Side-chain changes in a minibinder against a DUF4388 protein

The starting design was a 91-residue helical minibinder, modelled with its first and fifth helices against a DUF4388 domain-containing protein from Synechococcales. All structures and effects described here came from computation, and none from experiment.

Target sequence: MQGTLNEIDLRSILRLIELGQRTGQLFVEVYPHQSCGRVLLDKVGYWFFFFVDGKLVYAADQDCGNLRRLQDYLRHHDIAIPLGEIELESLALNHIPEYACLWQLLSKNILTPAQAHRIVLGMVQEVLFDVLSLRQGNFVFALGSALEPPLTSFAITPY

Starting design: GNLSAAEKSEKELIRDMKLLAEMFEALFENEEDEEEDDEEMKELKRKFRKALKKRSPKSYKEAKKLMKKLIRKKFDNPEVAKEWIEDFLPQ

The predicted pose of the binder on its target:
Amino acid sequence: MQGTLNEIDLRSILRLIELGQRTGQLFVEVYPHQSCGRVLLDKVGYWFFFFVDGKLVYAADQDCGNLRRLQDYLRHHDIAIPLGEIELESLALNHIPEYACLWQLLSKNILTPAQAHRIVLGMVQEVLFDVLSLRQGNFVFALGSALEPPLTSFAITPY
Amino acid sequence: GNLSAAEKSEKELIRDMKLLAEMFEALFENEEDEEEDDEEMKELKRKFRKALKKRSPKSYKEAKKLMKKLIRKKFDNPEVAKEWIEDFLPQ
């Protein structure tokens, strides 16, 4: 499914995904100069959202290829984790290294489920804050999940 | 398929009716778009609103048929309309 954010706003898209109980991925992109005379990003902005049974389980922006955001959230929550304990080779094979790292921290009992939930909620809320203000842009929703099932218990209701 | 599909539970029917109503609100209840509607679009919207009020399995099937027509008329590209129908329209 595809369209533009001026045909249907992002809140409506999220509501349709929730009510339809869809499992899939929502991709949103904004090209420079798409708004009607307002200043936009200097380059293409893009964001992606992952849903399981209509619930938002993870979100990221174009900078999700590194672990900086995760490290900042861990520090903010006073969680000191030696990065030497992370299996970096398995992260490099993953489409979503940040999500895979979160999974390793959980599986090694370095994070509790409650801590992981707070971190993922904060990540999702931050991305939504940026994207919900968009009045222009393109979107694509694809059925099917690329996320590992065990973190699906972090279903998030952002509104 | 005709009889290959399981019958909807009452709970599933209510959810699917609500989804149709939300799709209509999101895609078709823009005041600017309503001012540009031709007579066919106005008649489809009228029939759809009428079907939603009845809240029965028969009216659900009618509302679903009307929503397909509304989507095909809204989107000039038939492949875009097909994707909306396949991805979001309730089964």
């Amino acid at each position: 499914m595809q369209g533009t954010l001026n045909e249907i706003d992002l809140r409506s898209i999220l509501r349709l995904i929730e009510l339809g109980q869809r499992t899939g991925q929502l991709f949103v992109e904004v090209y420079p100069h798409q708004s009607c005379g307002r200043v936009l990003l200097d380059k293409v902005g893009y964001w992606f959202f992952f849903f399981v049974d209509g619930k938002l389980v993870y979100a990221a922006d174009q900078d999700c290829g590194n672990l900086r955001r995760l490290q900042d959230y861990l520090r903010h929550h006073d969680i000191a984790i030696p990065l030497g304990e992370i299996e970096l080779e398995s992260l490099a094979l993953n489409h979503i290294p940040e999500y895979a790292c979160l999974w390793q921290l959980l599986s090694k009992n370095i994070l509790t489920p409650a801590q992981a939930h707070r971190i993922v909620l904060g990540m999702v809320q931050e991305v939504l804050f940026d994207v919900l203000s968009l009045r222009q842009g393109n979107f694509v929703f694809a059925l099917g999940s690329a996320l590992e099932p065990p973190l699906t218990s972090f279903a998030i209701t952002p509104y | 398929g005709n009889l290959s599909a399981a019958e909807k539970s009452e709970k599933e029917l209510i959810r699917d009716m609500k989804l149709l109503a939300e799709m209509f609100e999101a895609l078709f209840e823009n005041e600017e778009d309503e001012e540009e509607d031709d007579e066919e679009m106005k008649e489809l919207k009228r029939k759809f609103r009428k079907a939603l009020k009845k809240r029965s399995p028969k009216s659900y099937k009618e509302a679903k048929k009307l929503m397909k027509k509304l989507i095909r008329k809204k989107f000039d590209n038939p492949e875009v309309a097909k994707e909306w129908i396949e991805d979001f329209l309730p089964q």

The binder's first helix lay along the target helix bearing R15, L16 and L19. From the fifth helix, binder W84 and F88 reached a hydrophobic patch around target M1 and L16, while binder E83 and D87 made hydrogen bonds at the start of the target chain.

The first mutant was R15H/L19Y/D87K. Binder R15 had hydrogen-bonded to target Q21, binder L19 had touched target L16 and L19, and binder D87 had bonded to the backbone of target M1. The mutant came out behind the starting design in the prediction. It could not be placed reliably on the target, leaving the responsible change unknown.

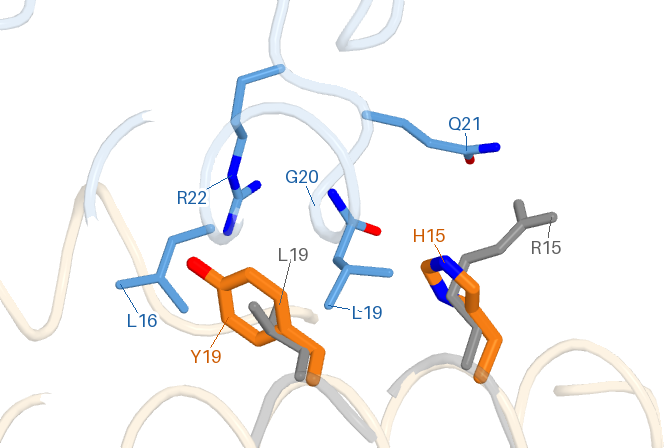
Binder L19Y and R15H near target L16, L19 and Q21, with old side chains gray, new ones orange and target residues blue. Throughout, dashed lines are the polar contacts of just the one model drawn; some don't hold up in repeat predictions, and the text doesn't count them.

In A26V/E36N, the replaced alanine had touched target I8, while binder E36 had no lasting target contact. The pair was computed to be favorable and was carried forward. V26 met target S12, and binder L19 and E22 picked up target G20 and L16, respectively. Valine may have filled the space between the helices better, although N36, still out of contact, could have contributed.

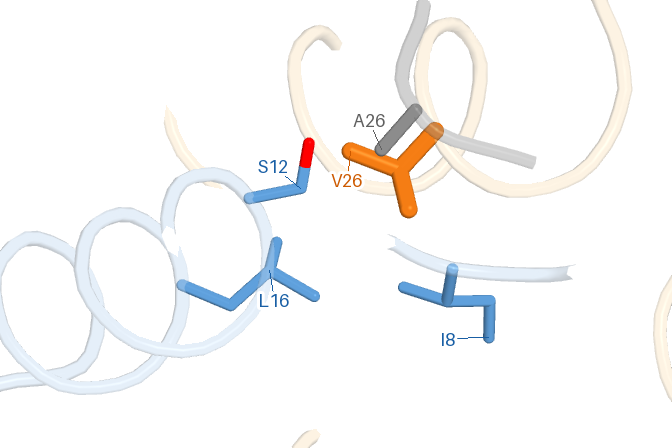
Binder A26V with target I8, S12 and L16.

V26A/I71L/R72Y removed the valine that rested on target S12 and altered two fourth-helix residues without regular target contacts. It was predicted to destabilize the complex relative to the best design so far. A26 returned to target I8, and binder L19 lost target G20. This fitted a preference for valine at 26, without isolating it.

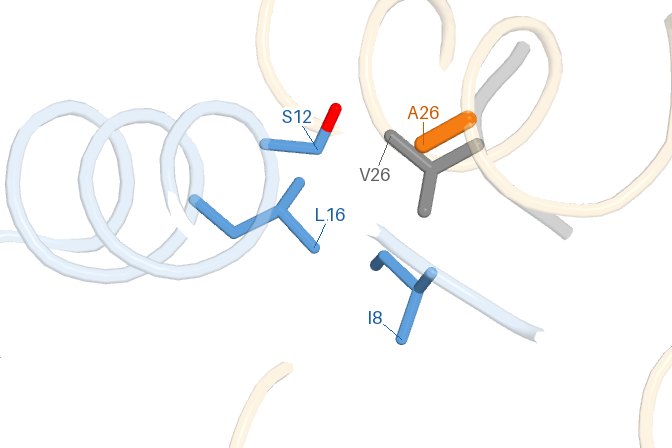
Binder V26A with target I8, S12 and L16.

Next came E22Y/V80H/F88Y. Binder E22 had formed a salt bridge with target R15, V80 had touched target Q2, and F88 had nestled among target M1, L16, I17, R22 and F141. The combination was computed to be strongly unfavorable, and its placement was uncertain. Losing the salt bridge or putting a hydroxyl into a greasy pocket could each have been costly.

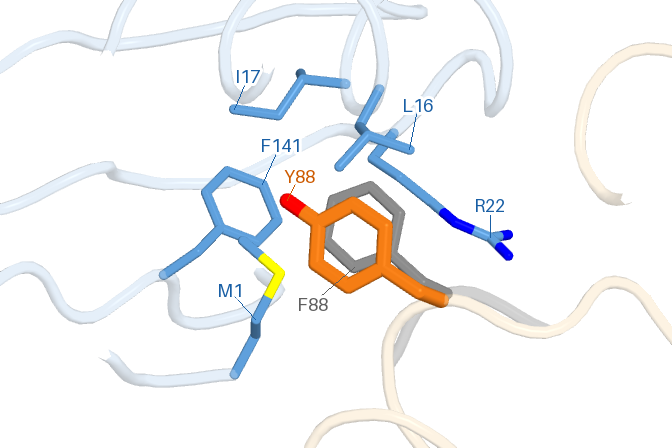
Binder F88Y with target M1, L16, I17, R22 and F141.

M23Q/L27I/D87M replaced binder M23, which touched target L16, binder L27, which touched target I8, and the aspartate bonded to the target M1 backbone. It came out far behind in the prediction. Q23 and I27 both met target L16, and M87 lay against target M1, R22, F141 and L143. However, the hydrogen bonds to target M1 and Q21 disappeared, and the added packing apparently did not compensate.

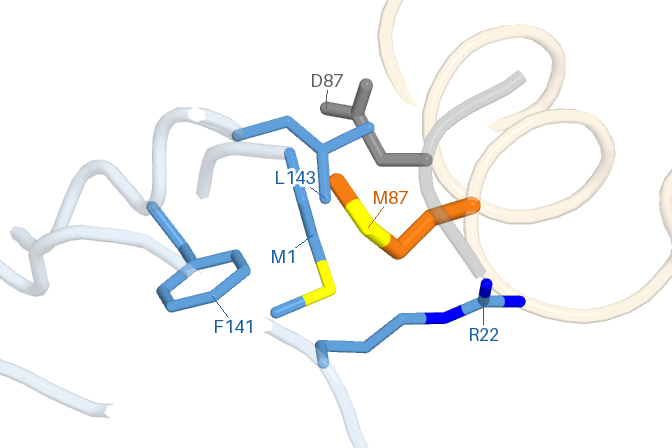
Binder D87M with target M1, R22, F141 and L143.

In M23Y/D76K/V80L, the old methionine had touched target L16 and the valine target Q2, while the loop aspartate had no stable contact. This mutant was predicted to stabilize the complex and became the best design so far. The binder shifted, giving up its bond to target Q21. Y23 covered target L16 and G20, L80 reached target M1 and E7, and K76 made no lasting contact. The two larger interface side chains may have improved the fit together.

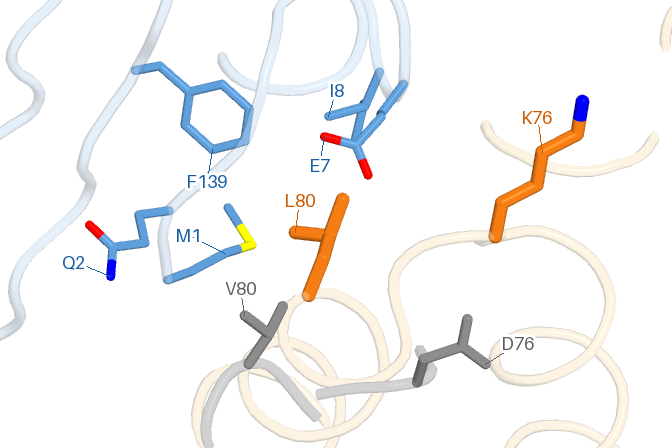
Binder V80L and D76K with target M1, Q2, E7, I8 and F139.

F88M changed only the binder ring lodged among target M1, L16, I17, R22 and F141. The computed effect was strongly unfavorable. Methionine kept target M1, L16 and R22 but missed I17 and F141, and binder V26 lost target R15. A flexible chain probably could not fill this pocket as the broad, rigid ring had.

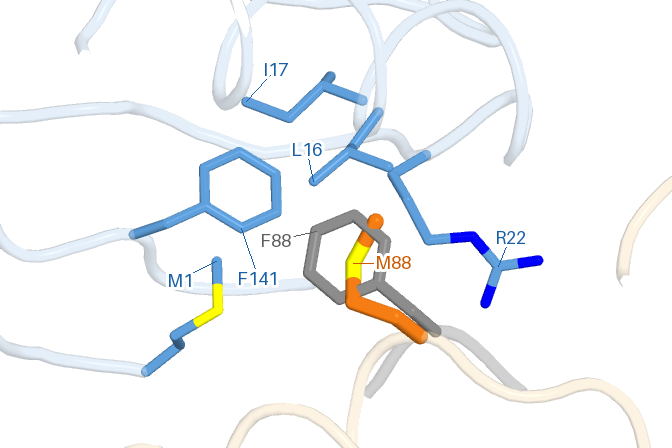
Binder F88M with target M1, L16, I17, R22 and F141.

V26I/E83S/F88Y altered the same ring, along with binder V26, now against target S12, R15 and L16, and binder E83, which touched target M1 and bonded to the Q2 backbone. The prediction put it far behind the best design so far. No dependable binding geometry emerged, so the changes could not be judged separately.

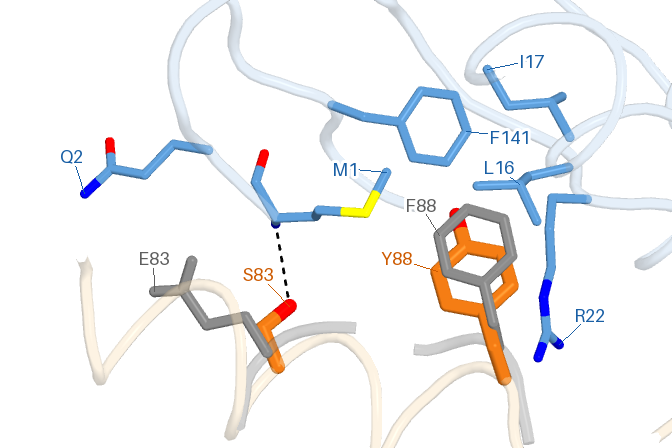
Binder F88Y and E83S with target M1, Q2, L16, I17, R22 and F141.

E22I/N77R/F88Y combined tyrosine at the pocket with changes to binder E22, by then touching only target L19, and binder N77, which grazed target E7. It was predicted to destabilize the complex greatly, and the model was unsure where it sat. All three mutants containing Y88 had behaved this way, suggesting that the pocket tolerated a hydroxyl poorly, though tyrosine was never tried alone.

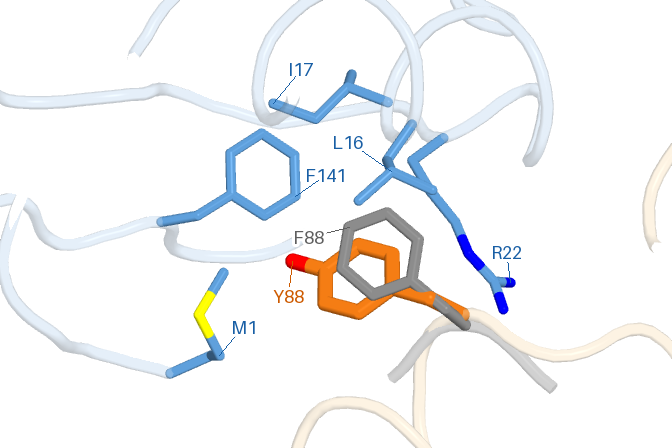
Binder F88Y with target M1, L16, I17, R22 and F141.

L3F/K54G/L80V changed two binder residues with no persistent target contact and shortened the leucine lying on target M1 and E7. It was computed to be highly unfavorable. V80 fell back to target Q2, and binder Y23 lost target G20. Shorter reach at 80 was a plausible cause, but F3 or the flexible G54 might also have disturbed the binder's fold.

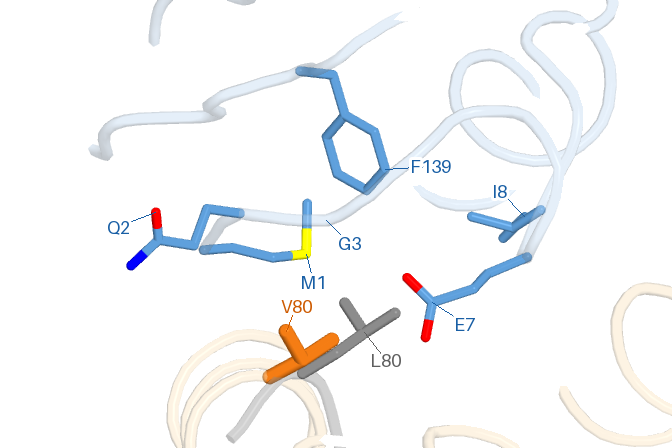
Binder L80V with target M1, Q2, G3, E7, I8 and F139.

E83S was then tried alone, replacing the glutamate that touched target M1 and bonded to the Q2 backbone. It came out ahead in the prediction and was kept. Serine preserved both interactions, and binder N77 gained a hydrogen bond to target E7. A short, neutral side chain may have made the same backbone bond with less loss of freedom and less repulsion near that acidic residue. Its earlier showing beside I26 and Y88 had concealed this benefit.

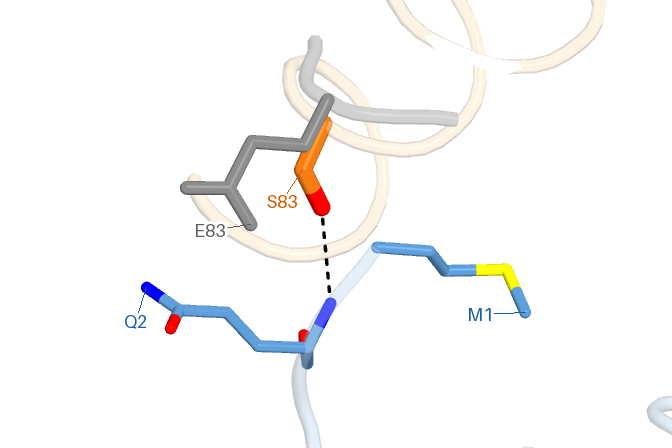
Binder E83S with target M1 and Q2.

L19V/L80M replaced two binder leucines, the first touching target L19 and the second target M1 and E7. The prediction was strongly unfavorable, with no trustworthy arrangement of the two chains. Valine is shorter and less suited to helices, and methionine is more flexible, so either change could have loosened the fit.

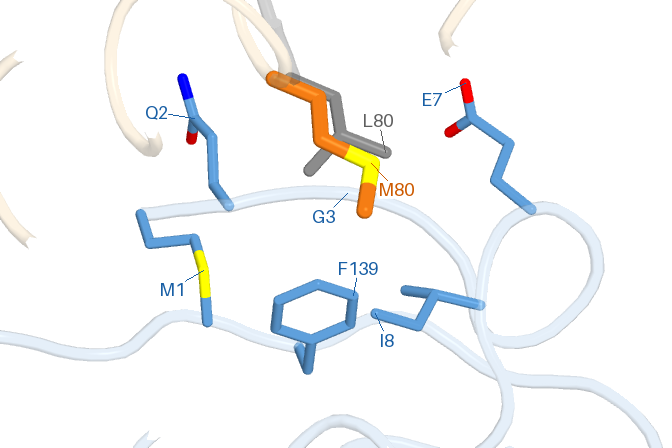
Binder L80M with target M1, Q2, G3, E7, I8 and F139.

In A5L/Y23M/D87F, binder A5 had no regular contact, Y23 had covered target L16 and G20, and D87 had bonded to the target M1 backbone and touched L143. The mutant fell far behind in the prediction. Its position on the target was unresolved, so contacts offered no explanation.

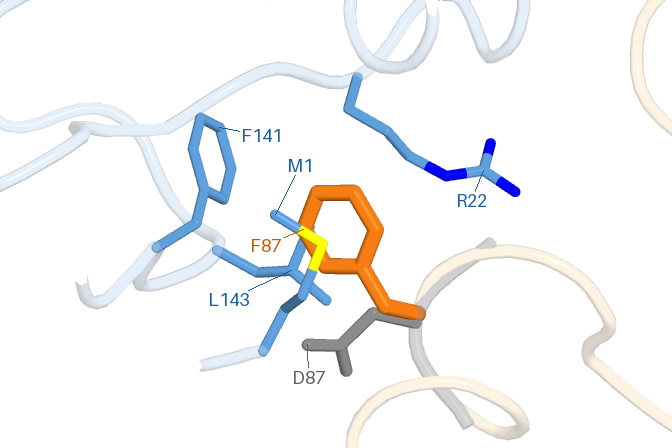
Binder D87F with target M1, R22, F141 and L143.

D87F by itself replaced that same aspartate beside target M1 and L143. It was predicted to destabilize the complex substantially. The ring lay against target M1, R22, F141 and L143, and the binder's main chain still bonded to target R22. Yet the hydrogen bond to target M1 vanished, as did the one between binder N77 and target E7. As with methionine here, extra hydrophobic contact seemed a poor substitute for a well-placed hydrogen-bond acceptor.

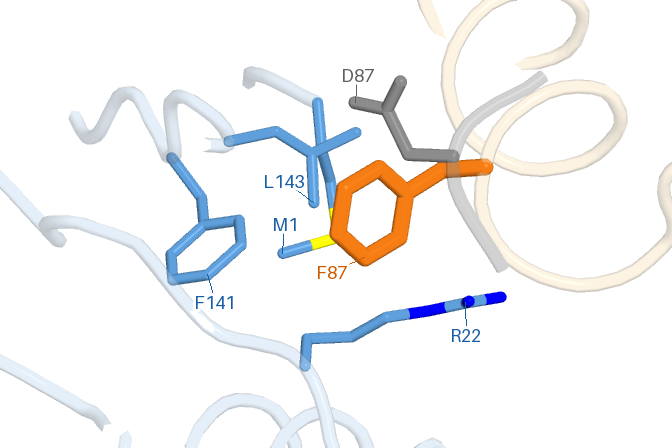
Binder D87F with target M1, R22, F141 and L143.

K76S/L80V changed the binder's loop lysine, which had no lasting contact, and the leucine on target M1 and E7. The result was computed to be unfavorable. V80 again touched only target Q2. Binder N77 lost target E7 and binder V26 lost target R15, although binder F75 and W84 gained contacts. This again suggested that leucine's reach mattered, with the effect of S76 unresolved.

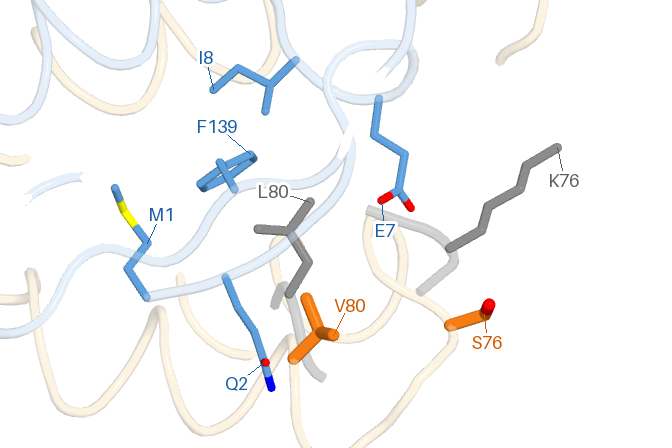
Binder L80V and K76S with target M1, Q2, E7, I8 and F139.

The best design overall carried M23Y/A26V/E36N/D76K/V80L/E83S. It came out far ahead of the start in the prediction, with a confidently modelled interface.

Final design: GNLSAAEKSEKELIRDMKLLAEYFEVLFENEEDEENDDEEMKELKRKFRKALKKRSPKSYKEAKKLMKKLIRKKFKNPELAKSWIEDFLPQ

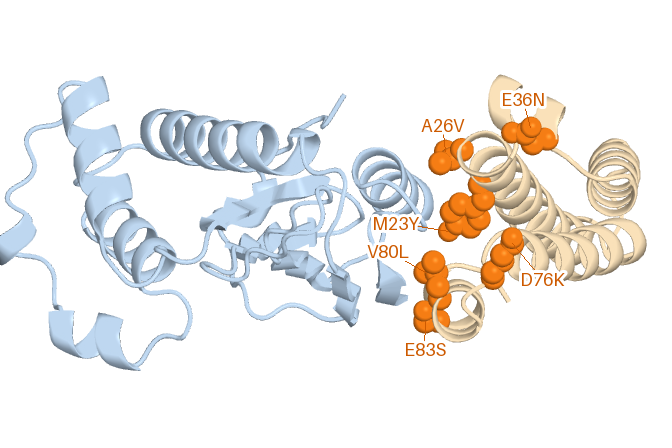
The whole final complex, with the target pale blue, the binder pale orange and side chains that differ from the start as orange spheres.

Against this target, the predictions favored hydrophobic packing around target M1 and L16, flanked by specific hydrogen bonds. Single changes gave the clearest guidance: phenylalanine at binder 88 to fill the pocket reaching target I17 and F141, aspartate at 87 to bond to the target M1 backbone, and a small, neutral serine at 83 for the Q2 backbone. Combined changes supported leucine at binder 80 against target M1 and E7, and tyrosine at 23 and valine at 26 along the target helix. Binder L19, E22, L27, F75, N77 and W84 completed the modelled interface. The predictions argued against methionine and probably tyrosine at 88, against shortening 80 to valine, and against trading the hydrogen bond at 87 for hydrophobic bulk.